# Designing a minibinder against a SufBD core domain protein

Target sequence: MEEGAVVRIAPGTVVEKPILLQFLSRAGQPVMSHPRVLVEAGSRSEATLIEHYTGETEAANFTNVVAELMLDRGAILAHYKLQEAPLGDMHVASIHVEQGRDTRYTSYNLSLGGALVRNDLISDLNGQGAETNFWACSSVRVVSTSITTPR

Starting binder sequence: MNDFIRLIIDRAKELVRRSDEDVNVEIDFEGQNIKNDDRRDIKIHVHISKRDGRLRVRIYAEINGRRIDLEDEEDDDDR

Predicted complex (target, then binder):
């Protein structure tokens, strides 16, 4: 299991490809992990960050993430958090974003597996023009009419 | 411009359109926009269905509790 990541983006740098952080939970005894993520986006930088969490179905792992994201003046960050860990796993994250003036932070939380996920996200907007967008897919229902009626 | 939500909706529409069976898909998105001390809560409700070969699409948003219709289409594809 990964213990953490530090991402530093130089001022004025436009990172063309997404930065991928991959975290895998393994099967076995209930395992607690405490990944730490630090992101420093330099002034006027632009980047996309993807955190991808996966795991096995027989595991009862508990992941507790602390993330700190610091966006300097004019930085733009798109932040995707993809959860594919199975039912039985638990994931708790505390995400703190500090945004300087004229920054833009967009967060997409996608639960694609069965794991129980809680994300606590706090954004401190420390200047005029700072913008924060949070998006999550809150429910998906698919019903076929061949006599199946799930709720 | 954020096209991610639109991509998901467009893919769902295509999957329903190609279905040989009746199907009903509901997708809910929740969003929050914060800028210059102005906070907006945004919800997007997506309903895509096919019944007896007829496609129905309804998409609406709720912004701070107010409903805004984004799309209301019905395919007149009779059997």
């Amino acid at each position: 299991m990964e213990e953490g990541a530090v991402v530093r983006i130089a001022p004025g740098t436009v990172v063309e490809k997404p930065i991928l952080l991959q975290f895998l939970s393994r099967a076995g005894q209930p395992v607690m992990s405490h990944p730490r993520v630090l992101v420093e986006a330099g002034s006027r930088s632009e980047a996309t960050l993807i955190e991808h969490y996966t795991g096995e179905t027989e595991a009862a792992n508990f992941t507790n993430v602390v993330a700190e994201l610091m966006l300097d003046r004019g930085a733009i960050l798109a932040h995707y958090k993809l959860q594919e860990a199975p039912l039985g796993d638990m994931h708790v994250a505390s995400i703190h974003v500090e945004q300087g003036r004229d920054t833009r932070y967009t967060s997409y939380n996608l639960s694609l597996g069965g794991a129980l996920v809680r994300n606590d996200l706090i954004s401190d907007l420390n200047g005029q023009g700072a913008e924060t967008n949070f998006w999550a897919c809150s429910s998906v229902r698919v019903v076929s009419t061949s006599i199946t009626t799930p709720r | 411009m954020n096209d991610f939500i639109r991509l998901i909706i467009d893919r769902a529409k295509e999957l329903v359109r190609r279905s040989d069976e009746d199907v009903n898909v509901e997708i809910d998105f929740e969003g929050q926009n914060i800028k210059n001390d102005d906070r907006r809560d945004i919800k997007i409700h997506v309903h895509i269905s096919k019944r007896d070969g007829r496609l129905r699409v309804r998409i609406y948003a709720e912004i701070n509790g107010r409903r805004i219709d984004l799309e209301d289409e019905e395919d007149d594809d009779d059997r």

The target was a SufBD core domain-containing protein of the SUF iron-sulfur cluster assembly system, from Gammaproteobacteria, and the binder had 79 residues. Every structure and every effect on binding described here was computed, not measured.

At the start, the binder's first strand paired through backbone hydrogen bonds with the target stretch from Thr132 to Val143, which is mostly strand. Its first helix and second strand helped cover target Trp135, and its N-terminal end lay against target Tyr80, Tyr108 and Leu110.

Each mutant was compared with the parent sequence, the best design up to that point. Changes always refer to binder residues.

## 1. Ile27Val and Phe29Tyr

With Ile27Val and Phe29Tyr, both in the first strand, predicted affinity fell. Ile27 had only grazed the target, while Phe29 had rested on target Trp135 and Cys137. The mutant could not be placed reliably, so its contacts were unknown. A hydroxyl may have been unwelcome on that nonpolar patch, although the shorter residue 27 could also have been responsible.

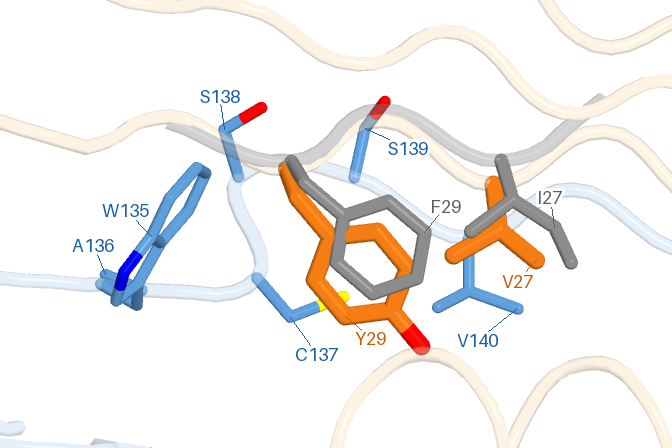
Phe29Tyr and Ile27Val beside target Trp135 to Val140, with old side chains gray, new ones orange and target residues blue. Only one of the repeated predictions is pictured each time, with dashes for its possible hydrogen bonds; the text goes by what most predictions agree on, which may be fewer bonds.

## 2. Asn33Leu and Ile42Phe

Combining Asn33Leu in the first strand with Ile42Phe in the second lowered predicted affinity. Asn33 had hydrogen-bonded to target Glu131 and Asn133, and Ile42 had leaned on target Trp135. No trustworthy arrangement of the complex emerged. Leucine cannot make side-chain hydrogen bonds, and phenylalanine might have crowded the tryptophan, but the effects could not be separated.

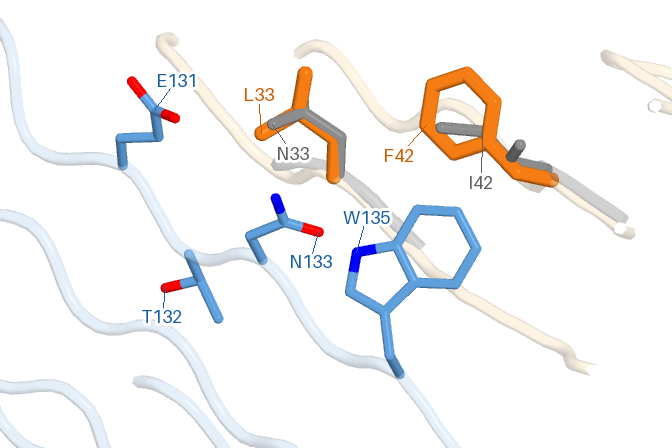
Asn33Leu and Ile42Phe with target Glu131, Thr132, Asn133 and Trp135.

## 3. Val23Leu and Asn33Glu

The first-strand changes Val23Leu and Asn33Glu left predicted affinity about the same. Leu23 reached target Ser144, where valine had only brushed nearby residues. Glu33 gave up the hydrogen bonds to target Glu131 and Asn133 and made little contact. Either those bonds mattered little or the leucine made up for them. The parent sequence was kept.

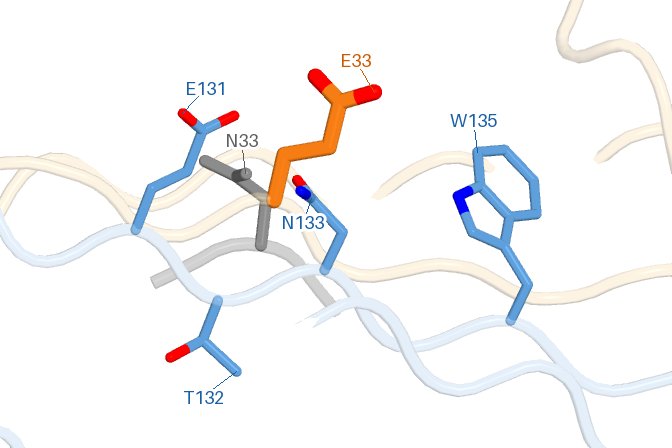
Asn33Glu with target Glu131, Thr132, Asn133 and Trp135.

## 4. Asn2Gln, Ile27Asn and Glu30Asp

Predicted affinity dropped when Asn2Gln, in the N-terminal loop, accompanied Ile27Asn and Glu30Asp in the first strand. Asn2 had hydrogen-bonded to target Tyr108, while Glu30 had paired with the backbone of target Ala136 and touched Ser138. The mutant's placement was too uncertain to read. Ile27 hardly met the target, so any harm there may have come through the fold, since asparagine favors strands less than isoleucine does.

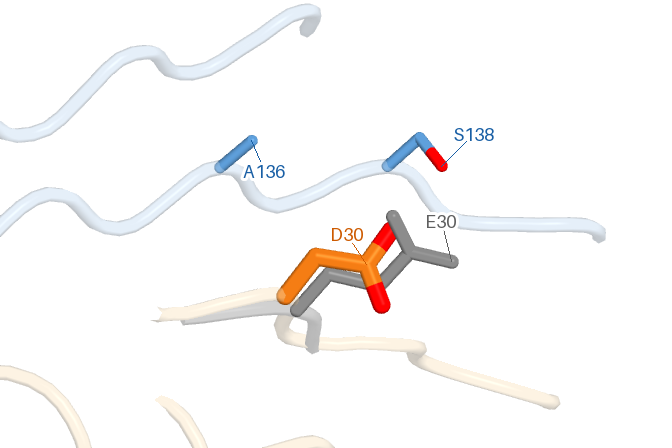
Glu30Asp with target Ala136 and Ser138.

## 5. Gln32Met and Ile34Gln

Gln32Met and Ile34Gln, late in the first strand, raised predicted affinity. As before, residue 32 lay on target Phe134 and paired with its backbone, and residue 34 touched target Leu125 and paired with Thr132. The unchanged contacts did not explain the gain, though methionine's flexible, nonpolar side chain plausibly suited an aromatic ring better than an amide did. This mutant became the parent sequence.

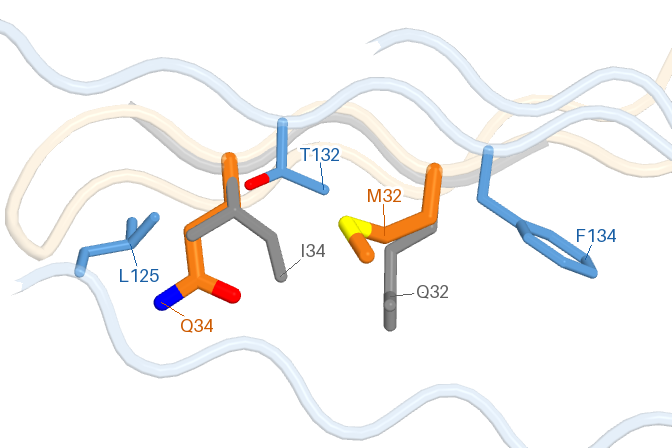
Ile34Gln and Gln32Met with target Leu125, Thr132 and Phe134.

## 6. Asn2Val, Asn24Glu and Asn33His

There was no appreciable change in predicted affinity with Asn2Val in the N-terminal loop and Asn24Glu and Asn33His in the first strand. Val2 lost contact with target Tyr108, and Glu24 preserved the backbone bond to target Val143. His33 still hydrogen-bonded to target Glu131 but merely touched Asn133. Position 33 again seemed tolerant of another polar residue. None of these changes was retained.

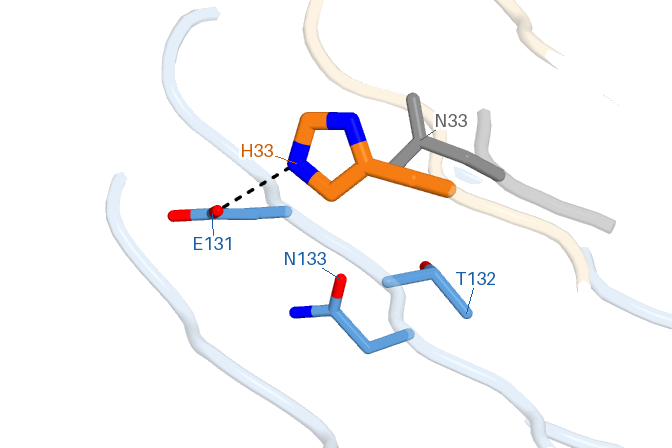
Asn33His with target Glu131, Thr132 and Asn133.

## 7. Val23Asp and Glu30Asp

Predicted affinity held roughly steady with Val23Asp and Glu30Asp in the first strand, and the parent sequence stood. Residue 23 remained on the fringe of the interface. Asp30 kept the backbone bond to target Ala136 and hydrogen-bonded to Ser138, which glutamate had only touched. Its tolerance here suggested that mutant 4 had suffered mainly from its other changes.

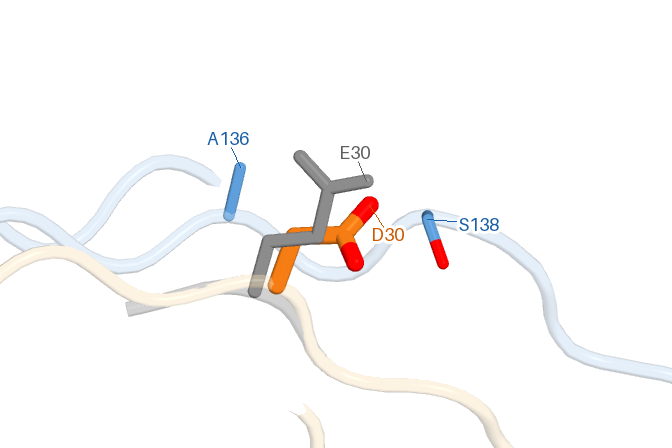
Glu30Asp beside target Ala136 and Ser138.

## 8. Asn2Asp, Phe4Val and Glu30Tyr

Asn2Asp in the N-terminal loop, Phe4Val in the first helix and Glu30Tyr in the first strand together increased predicted affinity. Asp2 added a hydrogen bond to target Tyr108 and reached Trp135. The smaller Val4 stayed on target Tyr80 and Tyr108 but left Leu110. Tyr30 kept its backbone bond to target Ala136, while its side chain lay on Phe134 instead of Ser138.

Elsewhere, binder Ile5 gained contact with target Tyr108, and binder Asp22 with target Thr145. Covering Phe134 with a second nonpolar partner was a plausible benefit, though no change was tested alone. All three were carried forward.

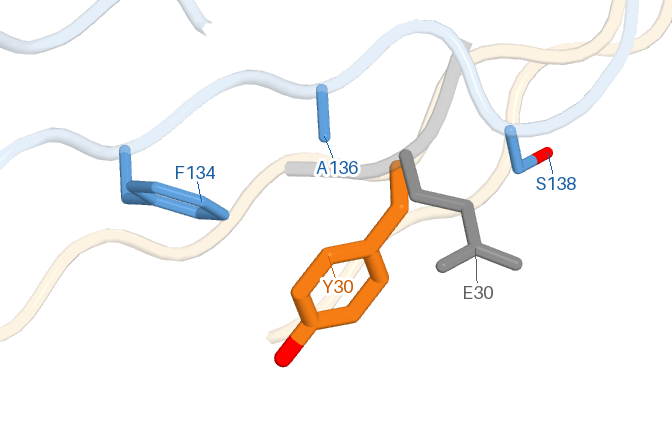
Glu30Tyr with target Phe134, Ala136 and Ser138.

## 9. Leu7Ile, Tyr30Glu and Met32Gln

With Leu7Ile in the first helix and the first-strand reversions Tyr30Glu and Met32Gln, predicted affinity fell sharply. Neither residue at position 7 held a stable contact with the target. Glu30 left target Phe134 for Ser138, while Gln32 still touched Phe134, and the newly gained contacts of binder Ile5 and Asp22 disappeared. Backbone pairing survived at positions 30 and 32, so the loss probably reflected poorer nonpolar cover of Phe134, perhaps with an effect of Ile7 on the helix.

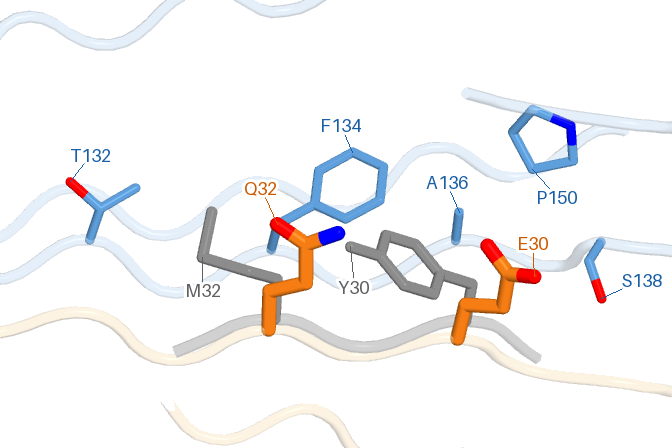
Tyr30Glu and Met32Gln with target Thr132, Phe134, Ala136, Ser138 and Pro150.

## 10. Val23Glu, Glu26Tyr and Met32Gln

A steep fall in predicted affinity followed Val23Glu, Glu26Tyr and Met32Gln, all in the first strand. Glu23, unlike the peripheral valine, formed a salt bridge with target Arg141 and touched Val143. The pairing also slipped: the backbone partner of residue 26 moved from target Arg141 to Val140, and that of binder Asn24 from target Val143 to Val142.

Gln32 retained its backbone bond to target Phe134 but lost the packing against it. Met32Gln was common to this mutant and the previous one, which pointed to the value of methionine without proving it.

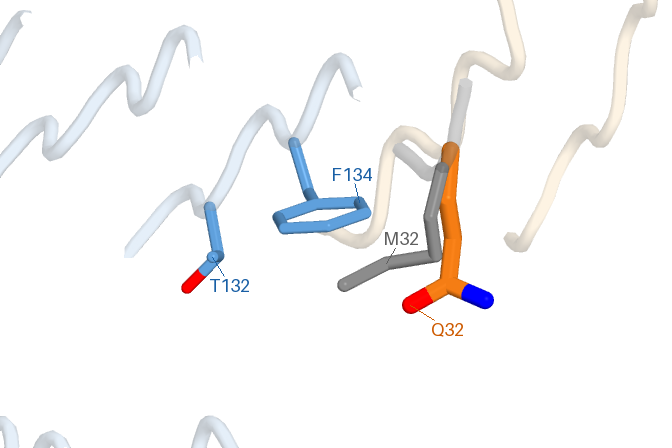
Met32Gln with target Thr132 and Phe134.

## 11. Asn24Leu, Val25Asp and Phe29Val

Predicted affinity rose with Asn24Leu, Val25Asp and Phe29Val in the first strand. Leu24 paired with target Val142 instead of Val143 and lay against Ile147. Residue 25, formerly resting on target Val142, now hydrogen-bonded to Ser139 and made a salt bridge with Arg141. Val29 kept the contacts with target Trp135 and Cys137 despite its smaller size.

Around them, binder Ile8 reached target Cys137, binder Glu21 touched target Val143, and binder Asp22 paired with target Ser144. Binder Ile5 left target Tyr108, binder Ile44 left target Trp135, and binder Glu26 lost its backbone bond to target Arg141.

Mutant 10 had shown a similar shift in pairing, so the shift alone was no guarantee. Here the side chains appeared to suit it, with leucine on a nonpolar residue and aspartate beside a positive charge. This became the new parent sequence.

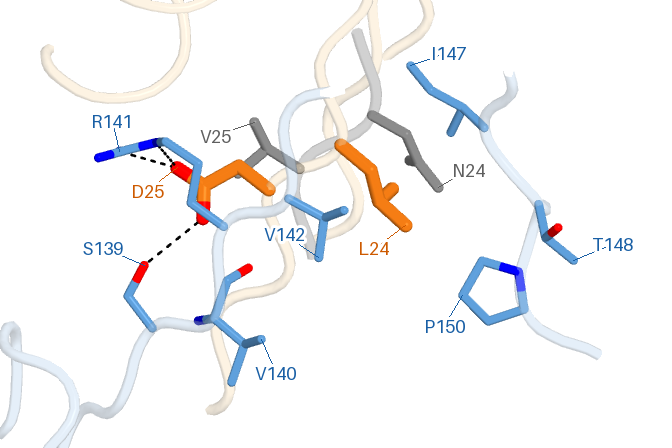
Asn24Leu and Val25Asp with target Ser139 to Val142, Ile147, Thr148 and Pro150.

## 12. Lys35Arg and His47Tyr

Lys35Arg in the first strand and His47Tyr in the second made little difference to predicted affinity. Lysine had lain against target Gly129 and Glu131, whereas arginine formed a salt bridge with Glu131. Tyr47 lost histidine's contact with target Pro150. Salt bridges near water often yield little, or the two effects may have cancelled. Neither change was adopted.

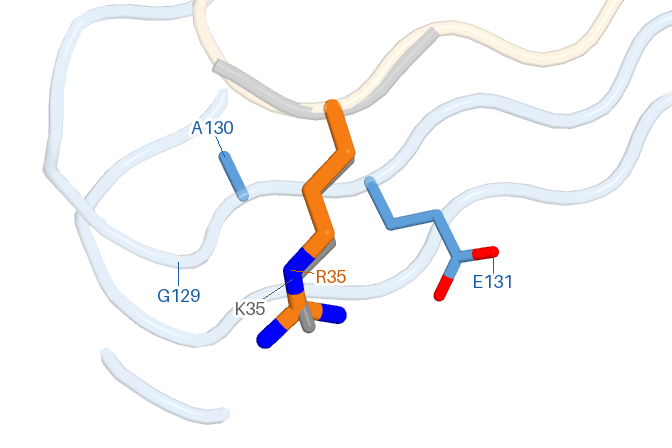
Lys35Arg with target Gly129, Ala130 and Glu131.

## 13. Met32Trp, Lys35Asn and His47Tyr

Met32Trp and Lys35Asn in the first strand, with His47Tyr in the second, reduced predicted affinity. Trp32 stayed on target Phe134 and also reached Leu121 and Thr132. Asn35 touched target Glu131 but no longer Gly129, Tyr47 again left target Pro150, and binder Asp25 packed less against target Arg141. Since His47Tyr had been tolerated in mutant 12, the bulky indole or the lost positive charge beside Glu131 was the likelier cause.

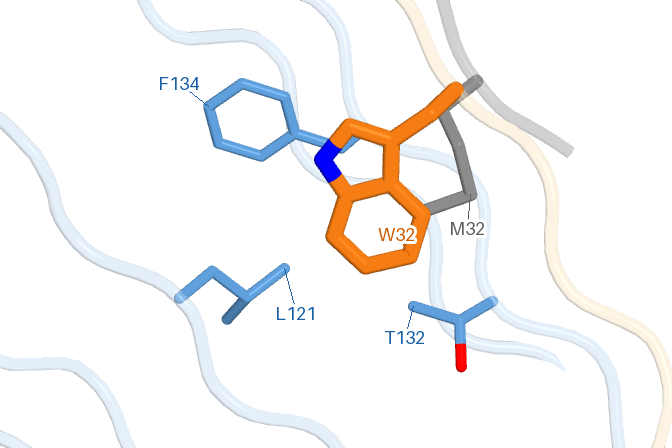
Met32Trp with target Leu121, Thr132 and Phe134.

## 14. Asp25Glu, Asp28Tyr and Val29Arg

The first-strand changes Asp25Glu, Asp28Tyr and Val29Arg sent predicted affinity far down. Asp25 had engaged target Ser139 and Arg141, Asp28 had paired with target Ser138, and Val29 had covered target Trp135 and Cys137. No dependable model of the complex resulted. A long, charged arginine on that nonpolar patch was a likely problem, although the other changes could have contributed.

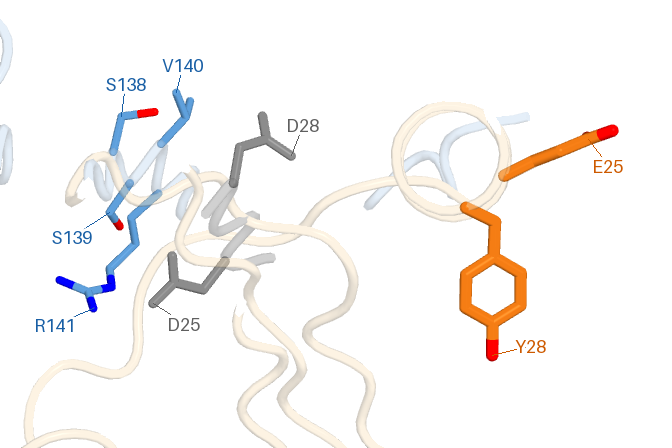
Asp28Tyr and Asp25Glu with target Ser138 to Arg141, the mutant being overlaid on the parent's pose.

## 15. Val23Ile and His47Tyr

Predicted affinity was essentially unmoved by Val23Ile in the first strand and His47Tyr in the second. Isoleucine, also branched and nonpolar, reproduced valine's contacts with target Arg141 and Val143. Tyr47 once more lost target Pro150, suggesting that this contact was dispensable. The parent sequence remained in place.

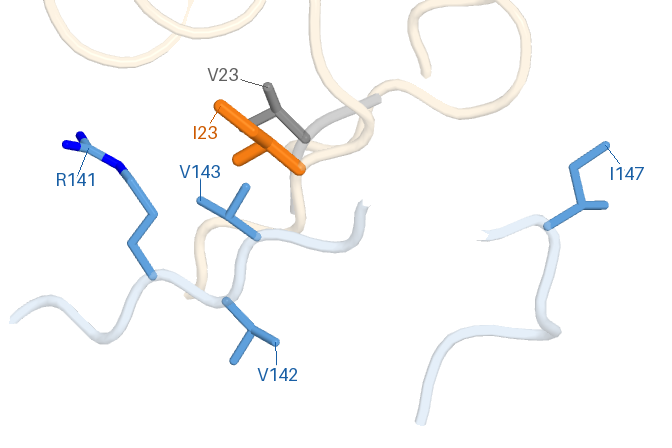
Val23Ile with target Arg141, Val142, Val143 and Ile147.

## 16. Glu21Lys, Ile27Leu and Gln34Val

Glu21Lys, in the loop before the first strand, together with Ile27Leu and Gln34Val within that strand, lowered predicted affinity. Lys21 lost contact with target Val143. Leu27 settled on target Cys137, which isoleucine had only grazed, and Val34 kept glutamine's contacts with target Leu125 and Thr132.

Elsewhere, binder Ile8 left target Cys137, binder Asp22 lost its bond to target Ser144, and binder Val23 left target Arg141. The charge reversal may have loosened this end of the interface, or Leu27 may have displaced Ile8.

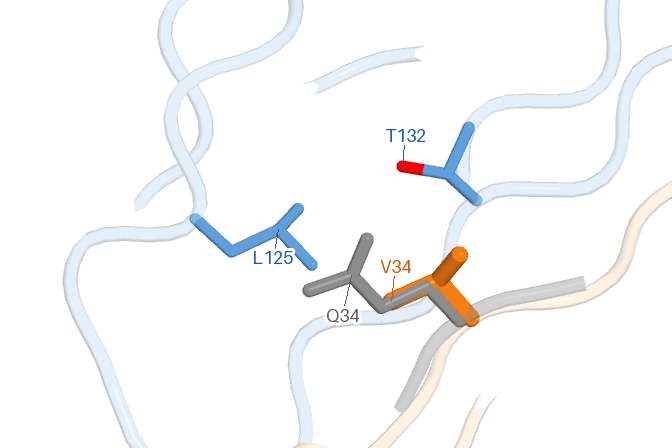
Gln34Val with target Leu125 and Thr132.

## The resulting design

The best design was mutant 11: MDDVIRLIIDRAKELVRRSDEDVLDEIDVYGMNQKNDDRRDIKIHVHISKRDGRLRVRIYAEINGRRIDLEDEEDDDDR

It carried Asn2Asp, Phe4Val, Asn24Leu, Val25Asp, Phe29Val, Glu30Tyr, Gln32Met and Ile34Gln. Its predicted affinity was far above that of the starting binder, and its interface was modelled with confidence.

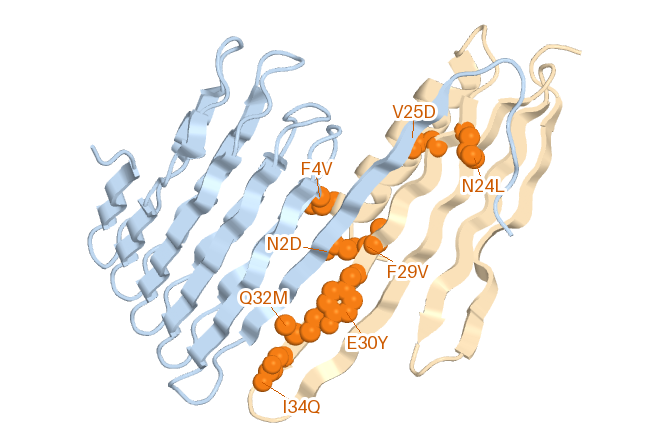
The whole final complex, with the target pale blue, the binder pale orange and side chains that differ from the start as orange spheres.

## What this target wants from a binder

The predictions favored a binder strand paired along the target from Thr132 to Ser144, through the backbones of binder residues 22, 24, 26, 28, 30, 32 and 34. Nonpolar cover of target Phe134, by binder Tyr30 and Met32, had the strongest support. Target Trp135 and Cys137 were covered by the aliphatic binder residues Ile5, Ile8, Val29 and Ile42.

At one end, the favored design placed Leu24 against target Ile147 and the acidic Asp25 beside target Ser139 and Arg141. At the other, it used Gln34 on target Leu125, a polar residue 33, and lysine or arginine at 35 beside target Glu131. Asp2 and Val4 met target Tyr108. Binder positions 23 and 47 appeared comparatively forgiving.

The predictions argued against glutamine or tryptophan at binder position 32, tyrosine or arginine at 29, and replacing Ile27, though each was seen only alongside other changes. An added salt bridge or a larger side chain did not by itself ensure higher predicted affinity.